# Shaping a minibinder against an IrrE N-terminal-like domain

The binder covers a largely helical surface on an IrrE N-terminal-like domain-containing protein from Flavobacteriales. Aromatic and aliphatic side chains fill much of this surface, bordered by polar groups and a loop rich in acidic residues. The binder has 69 residues, arranged in three helices.

Target sequence: MSISKNVVDSTKTFIERNKNSFKSYPINIEEIARNERINIVEHEFNDEASGILVISDENITIGVDKNSGNERKRFTIAHELGHYVLHNERSNMFVDKVFFRKKSDGYTSKEEKIEREANYFAANILMPEKLIFQAVSNLTCDLYEDETVSKLAKDFNVSSSAMLYRLINLGVL

Starting binder sequence: SMTRAEKKKKLKKLLKKLKKVQKKLRKKWKNGDAKVYDVIYNDDDDNEDDDLKEFKKLKRKIYKLRKKL

This is the structural model for those sequences.
């Protein structure tokens, strides 16, 4: 099921609303959460979840697994922020498993869609189109060289595979 | 050993293959394919998409061949 126009447009609107945090890379996802008045806490999830979003009358909190690496924590925050922006009216709590759902006992088709939308949001927030094109236009090295992609990934604080996929998606590769 | 003309012909074939795989990957992205987003979310090389593996392989072959030209 493809990503809807509403999700694409909501993501673009969010970036514009926070445009001062999207002027340079790497994206300061913690600053964005602060601008949105969202608390970030680290917690030991014992392999039961990778992230959680809790919405109460008093505050909004994103929990991340304290044992996660830096790039994974940043992606988890962006993913949970995606639930806040895109799915707020659907639930006051989102719990994401450490691994994606098991086959027949995993998420329903609607849950799969919601998770894909949050992942779409996270990718666009951490690797914004404008900043990717800016970084690529400044390159003096060959994008077909693996080290060039690894350098871009390091500059954006994302995994090399995530960067490679983003470059393919945007038509740069 | 290969001539320059043979290298250029091989390069053209590799670029054609790359474009086909690239098109498949972009379609998976537009359709919200879960394996595509698993790479971003979990950073798990063991569950890497087969088309992404092929893209990396072709990309390396193209890079090496271009250095010889």
């Amino acid at each position: 099921m493809s990503i809807s126009k509403n999700v694409v447009d909501s993501t673009k609107t969010f970036i514009e609303r926070n445009k001062n945090s999207f002027k340079s890379y790497p994206i300061n996802i913690e600053e964005i959460a602060r601008n949105e008045r969202i608390n970030i806490v680290e917690h030991e999830f014992n392999d039961e979840a990778s992230g959680i979003l809790v919405i109460s009358d008093e505050n909004i909190t994103i929990g991340v697994d304290k044992n996660s690496g830096n790039e994974r924590k940043r992606f988890t925050i962006a993913h949970e922020l995606g639930h806040y922006v895109l799915h707020n009216e659907r639930s006051n709590m989102f719990v994401d498993k450490v691994f994606f759902r098991k086959k027949s006992d995993g998420y329903t088709s609607k849950e799969e869609k919601i998770e894909r939308e949050a992942n779409y949001f996270a990718a666009n927030i951490l690797m914004p189109e404008k900043l990717i094109f800016q970084a690529v236009s400044n390159l003096t090295c060959d994008l077909y060289e693996d080290e060039t992609v690894s350098k871009l990934a390091k500059d954006f604080n994302v995994s090399s595979s995530a960067m490679l996929y983003r470059l393919i998606n945007l038509g740069v590769l | 050993s290969m001539t320059r003309a043979e290298k250029k012909k091989k390069l053209k074939k590799l670029l054609k293959k790359l474009k086909k795989v690239q098109k498949k990957l972009r379609k998976k992205w537009k359709n919200g394919d879960a394996k595509v987003y698993d790479v971003i979310y979990n950073d798990d090389d063991d569950n890497e998409d087969d088309d992404l593996k092929e893209f990396k392989k072709l990309k390396r072959k193209i890079y090496k061949l271009r250095k010889k030209l």

All structures here are computed, and every statement about binding is a prediction from the modelled interface, with nothing measured. Mutations are always in the binder. Each design is compared with the baseline, the best design up to that point.

## Q22F and L25E

In binder helix 1, Q22 hydrogen-bonds to the backbone of the target's L173, and L25 rests on the target's Y165 and I168. What happens with phenylalanine and glutamate in their places?

The design scores far below the baseline, and the model cannot place it reliably on the target. With no trustworthy contacts to read, chemistry only suggests a reason: phenylalanine cannot make glutamine's hydrogen bond, and glutamate brings a negative charge to a nonpolar patch.

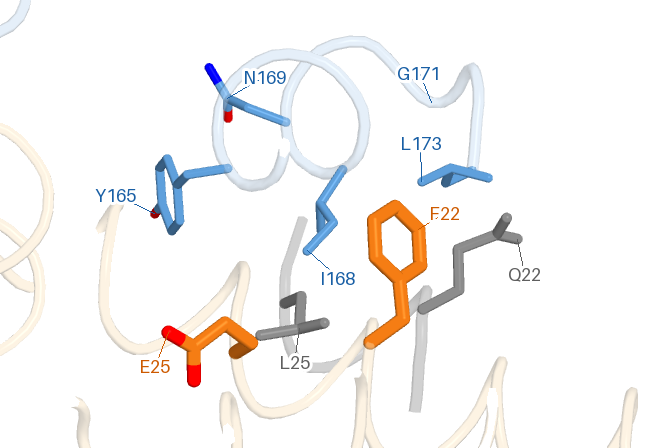
Q22F and L25E near the target's Y165, I168 and L173, with old side chains in gray, new ones in orange and target residues in blue. These views use one predicted model apiece and draw its polar contacts as dashes; a bond that most other predictions lack is treated as absent in the text.

## L25G and Y41R

This design removes the binder's L25 side chain from the target's Y165 and I168. It also replaces Y41 in helix 2, which lies against the target's F75 and H79. How does the pair fare?

It is predicted to bind more weakly. G25 only grazes Y165. R41 keeps the tyrosine's neighbors and hydrogen-bonds to H79, but sits close to the target's positively charged R101. The binder's K59 also loses its bond to the target's L143 backbone. Lost packing and charge repulsion could both contribute.

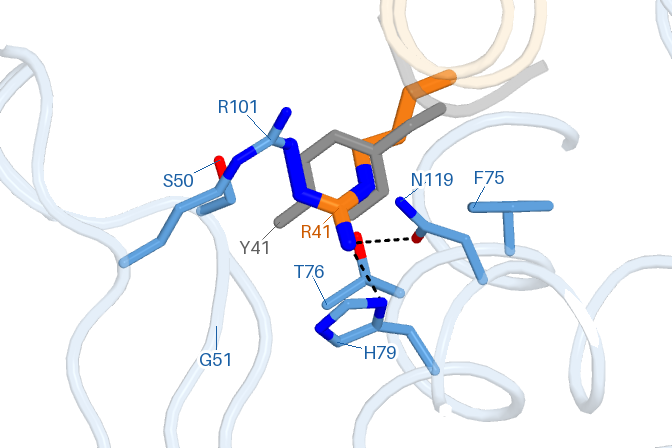
Y41R with the target's F75, H79 and R101.

## Y63R and R66A

In binder helix 3, Y63 lies across the target's D142, Y144 and E145, while R66 forms a salt bridge with D142 and leans on Y144. Can an arginine at 63 stand in for the one at 66?

The modelled interaction gets much weaker. R63 does form salt bridges with D142 and E145, but A66 has no lasting contact, neither position touches Y144, and the bond from the binder's K59 to the target's L143 disappears. Charge pairing apparently cannot replace coverage of the aromatic ring.

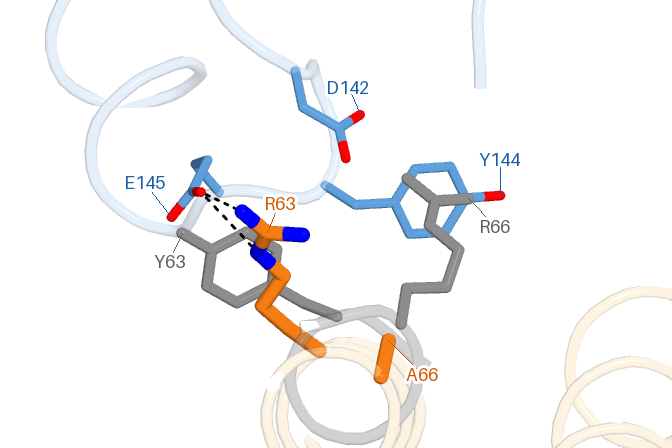
Y63R and R66A beside the target's D142, Y144 and E145.

## L25W and R66A

What if the binder's L25, on the target's Y165 and I168, grows to tryptophan while R66, on the target's D142 and Y144, shrinks to alanine?

These mutations are expected to hurt considerably. W25 touches the same residues as leucine, and A66 again loses its partners. A new hydrogen bond from the binder's Y63 to the target's E145 does not compensate. Both designs containing R66A fall a long way, which suggests the arginine matters, though neither tests it alone.

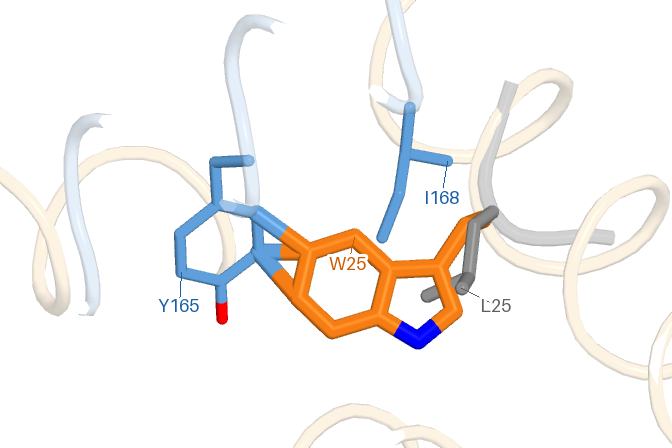
L25W against the target's Y165 and I168.

## L18V and R26H

Binder L18 touches the target's Y144. Farther along helix 1, R26 rests on the target's I168 and hydrogen-bonds to the backbone of I168 and L173. How do shorter side chains do here?

This design scores below the baseline. V18 scarcely reaches Y144, and H26 instead contacts and hydrogen-bonds to the target's N169. Reach may be the issue, since arginine can deliver several hydrogen-bond donors to backbone oxygens at a distance histidine cannot span.

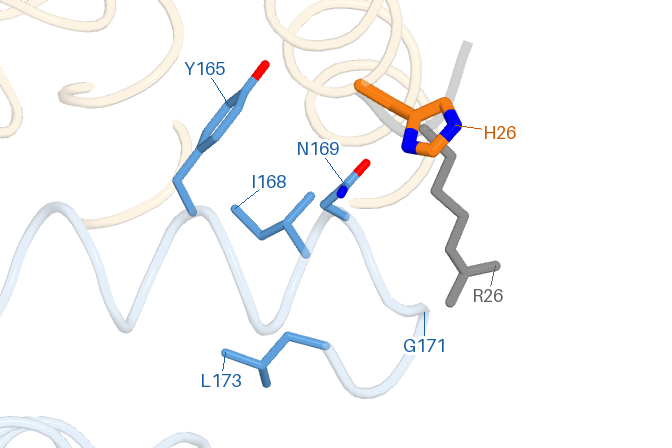
R26H near the target's I168, N169 and L173.

## L25R and Y41W

Binder L25 sits on the target's Y165 and I168, and binder Y41 on its F75 and H79. What do arginine and tryptophan make of these sites?

Predicted binding weakens. R25 keeps leucine's partners, while W41 leaves H79 and spreads over the target's F75, A123, L126, M127 and A162. The binder's R26 loses its bond to the target's L173 backbone. That loss, or a charge on a nonpolar patch, may outweigh the broader packing.

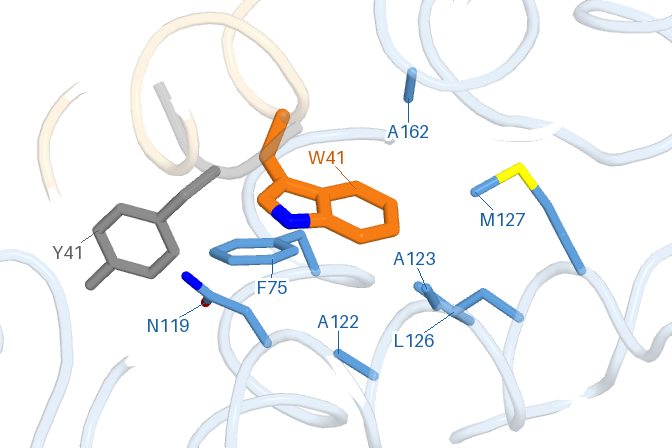
Y41W among the target's F75, A123, L126, M127 and A162.

## Q22R and K59R

Binder Q22 bonds to the target's L173 backbone. Binder K59, in helix 3, bonds to the backbone of the target's L143 and Y144, lies against Y144 and L173, and pairs with D146. Does arginine suit these positions?

The pair is expected to hurt. R22 keeps its backbone bond, and R59 keeps lysine's polar contacts, adds a bond to the target's E145 backbone and trades L173 for L164. However, the binder's R26 loses its bond to L173. Crowding there is possible, but the contacts offer no clear explanation.

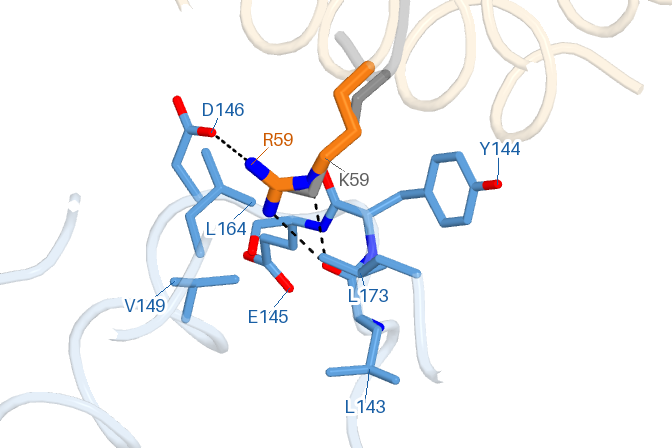
K59R with the target's L143, Y144, E145 and D146.

## V39A and I40M

In binder helix 2, V39 only brushes the target's S161, and I40 rests on the target's F75 and A162. What follows from shortening one and lengthening the other?

The design is predicted to bind more tightly and becomes the baseline, so both mutations carry forward. A39 touches the target's Y165, and its backbone hydrogen-bonds to the target's S159. M40 keeps isoleucine's partners and also reaches the target's A123 and M127. Alanine may let the helix settle closer while flexible methionine fills a nonpolar pocket, but their contributions cannot be separated.

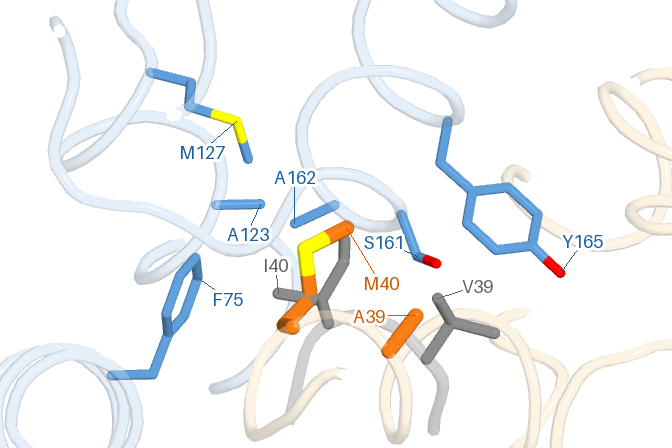
I40M and V39A with the target's F75, A123, M127, A162 and Y165.

## Q22M and W29Y

Binder Q22 bonds to the target's L173 backbone. W29, in helix 1, now lies among the target's A123, Y165, R166 and N169, hydrogen-bonding to N169. How do methionine and tyrosine compare?

They score far below the baseline, and the binder shifts on the target. M22 touches the target's Y144, L164, I168 and L173 without a hydrogen bond, and Y29 retains only Y165. The binder's L18 and L25 lose packing, while its R26 swaps a bond to I168 for one to Y144. The original polar bonds and the broad tryptophan ring probably help hold helix 1 in place.

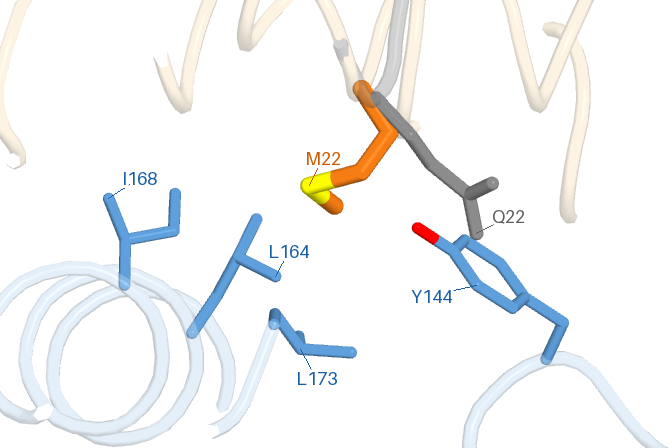
Q22M near the target's Y144, L164, I168 and L173, with the old binder laid onto the new pose.

## Q22L and L52Q

Binder Q22 supplies a hydrogen bond to the target's L173, and L52 in helix 3 covers the target's L164 and Y165. What if they exchange residue types?

The modelled interaction gets far weaker, and no dependable binding arrangement emerges. Leucine cannot supply that hydrogen bond, and glutamine is plausibly too polar for the patch under position 52. Every design with a nonpolar residue at 22 has dropped sharply, although always alongside another mutation.

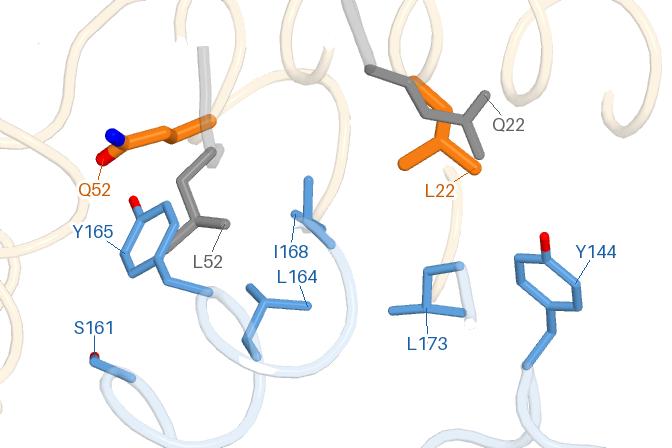
L52Q and Q22L near the target's L164, Y165, I168 and L173.

## V36L and Y63W

Binder V36, in helix 2, touches the target's Y165, and binder Y63 covers the target's D142, Y144 and E145. What does extra bulk do?

Weaker binding is predicted. Both new residues keep their partners, but the binder's L25 and A39 lose contact with Y165, and its W29 leaves the target's A123. The larger leucine may push its neighbors off Y165, though an effect of W63 cannot be excluded.

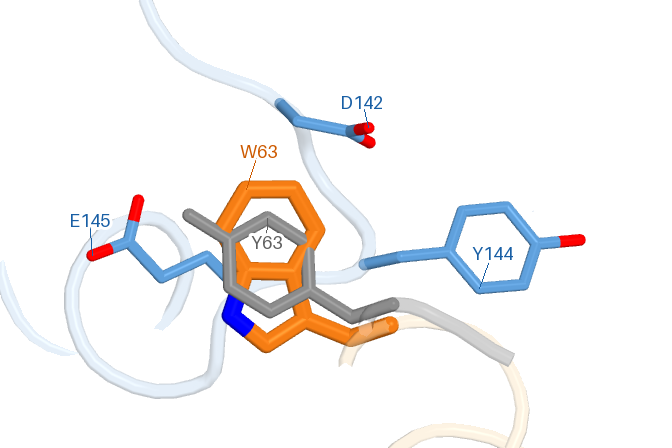
Y63W beside the target's D142, Y144 and E145.

## G32M and Y37V

Binder G32, in the loop between helices 1 and 2, makes only faint contact with the target's R116. Nearby, binder Y37 touches the target's F99 and N119. What comes of adding a side chain at one site and trimming the other?

The modelled interaction gets stronger, and the baseline takes on both mutations. M32 lies against the target's R116, N119 and Y120, while V37 keeps only N119. Elsewhere, the binder's Q22 gains contact with the target's I168, and its D49 hydrogen-bonds to the target's Y165. Methionine likely covers surface that glycine left open, perhaps using room freed by the smaller valine.

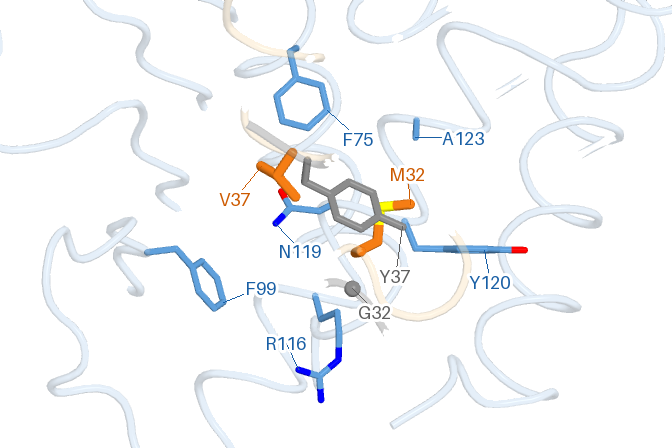
Y37V and G32M near the target's F99, R116, N119 and Y120.

## L18F and K59A

Binder L18 and K59 both touch the target's Y144, and K59 also bonds to that loop's backbone and pairs with the target's D146. How do phenylalanine and alanine fare?

The design scores below the baseline. Both barely reach Y144, and lysine's polar contacts vanish. The binder's Q22, M40 and I62 also lose packing, although its Y41 gains contacts with the target's T76 and H79. Losing lysine's hold on the loop is a likely cause, and the larger ring at 18 adds no evident packing.

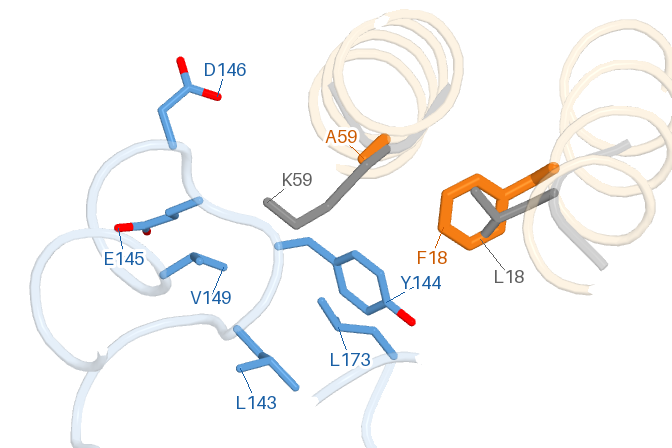
K59A and L18F near the target's L143, Y144, D146 and L173.

## K30E and N42H

Binder K30, in helix 1, skims the target's S2 and I3. N42, in the loop after helix 2, hydrogen-bonds to the target's R72. What effect do glutamate and histidine have?

They are expected to hurt greatly. E30 only grazes the target's M1 and S2, and H42 loses the bond to R72. The binder's Q22, R26 and V36 also lose contacts, with the target's I168, L173 and Y165 respectively. The disturbance seems to spread, though the local changes hardly explain so large a drop.

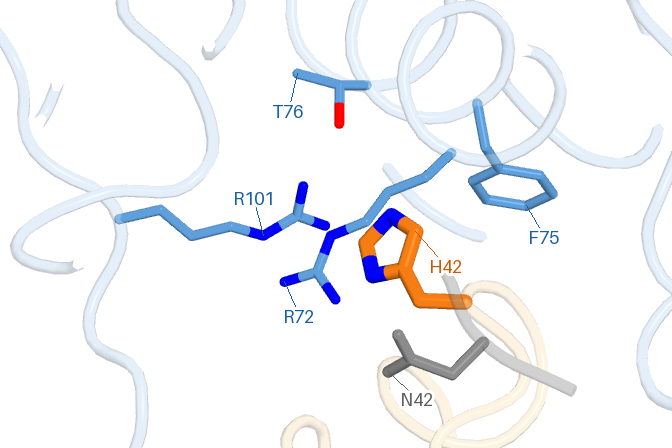
N42H near the target's R72, F75 and T76.

## A39F and E48K

Binder A39 sits against the target's S161, A162 and Y165, with its backbone bonded to S159. E48, in the loop before helix 3, hydrogen-bonds to S161. What happens with a ring at one position and a reversed charge at the other?

The design is predicted to bind much more weakly. F39 keeps the backbone bond but leaves A162, K48 finds no stable partner, and the binder's M40 loses the target's M127. Phenylalanine may wedge helix 2 outward, consistent with alanine suiting this spot, while lysine cannot accept a hydrogen bond as glutamate does.

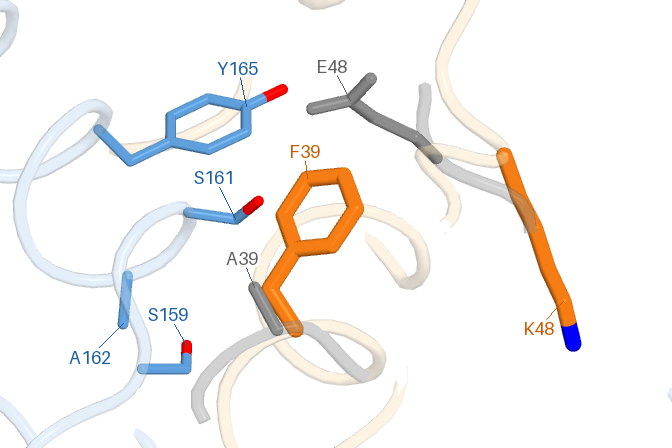
A39F and E48K near the target's S159, S161, A162 and Y165.

## The best design

The best design carries G32M, Y37V, V39A and I40M. It scores far above the starting binder, and its interface is modelled with confidence.

Final binder sequence: SMTRAEKKKKLKKLLKKLKKVQKKLRKKWKNMDAKVVDAMYNDDDDNEDDDLKEFKKLKRKIYKLRKKL

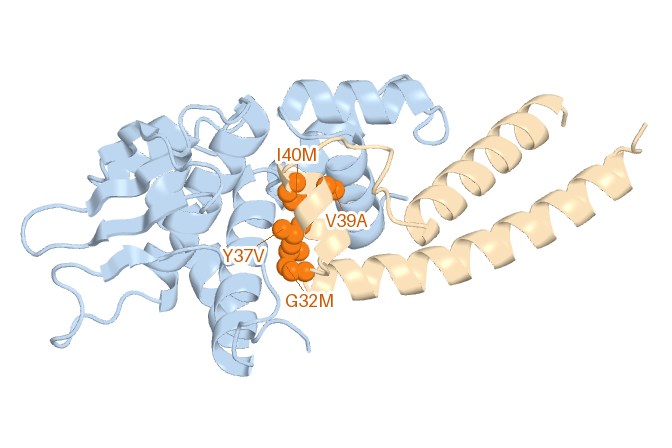
The whole final complex, with the target in pale blue, the binder in pale orange and side chains that differ from the start as orange spheres.

## What this target wants from a binder

Because mutations came in pairs, preferences at single positions remain inferences. The predictions favor nonpolar coverage of the target's L164, Y165 and I168 by binder L25, W29, V36, L52 and F55. They also favor flexible methionines at binder positions 32 and 40, reaching the target's Y120 and its F75/M127 pocket, with compact residues at 37 and 39.

Around that core, the favored designs keep polar side chains with specific partners. Binder Q22 and R26 bond to the target's backbone at L173, N42 to its R72, and E48 to its S161. On the target's acidic loop, binder K59, R60 and R66 supply positive charge, while L18, I62 and Y63 help cover Y144.

The predictions argue against nonpolar residues at binder position 22, charge at 25, added bulk at 36 or 39, and trimming W29, K59 or R66. Extra contacts at one residue are a poor guide when its neighbors lose theirs.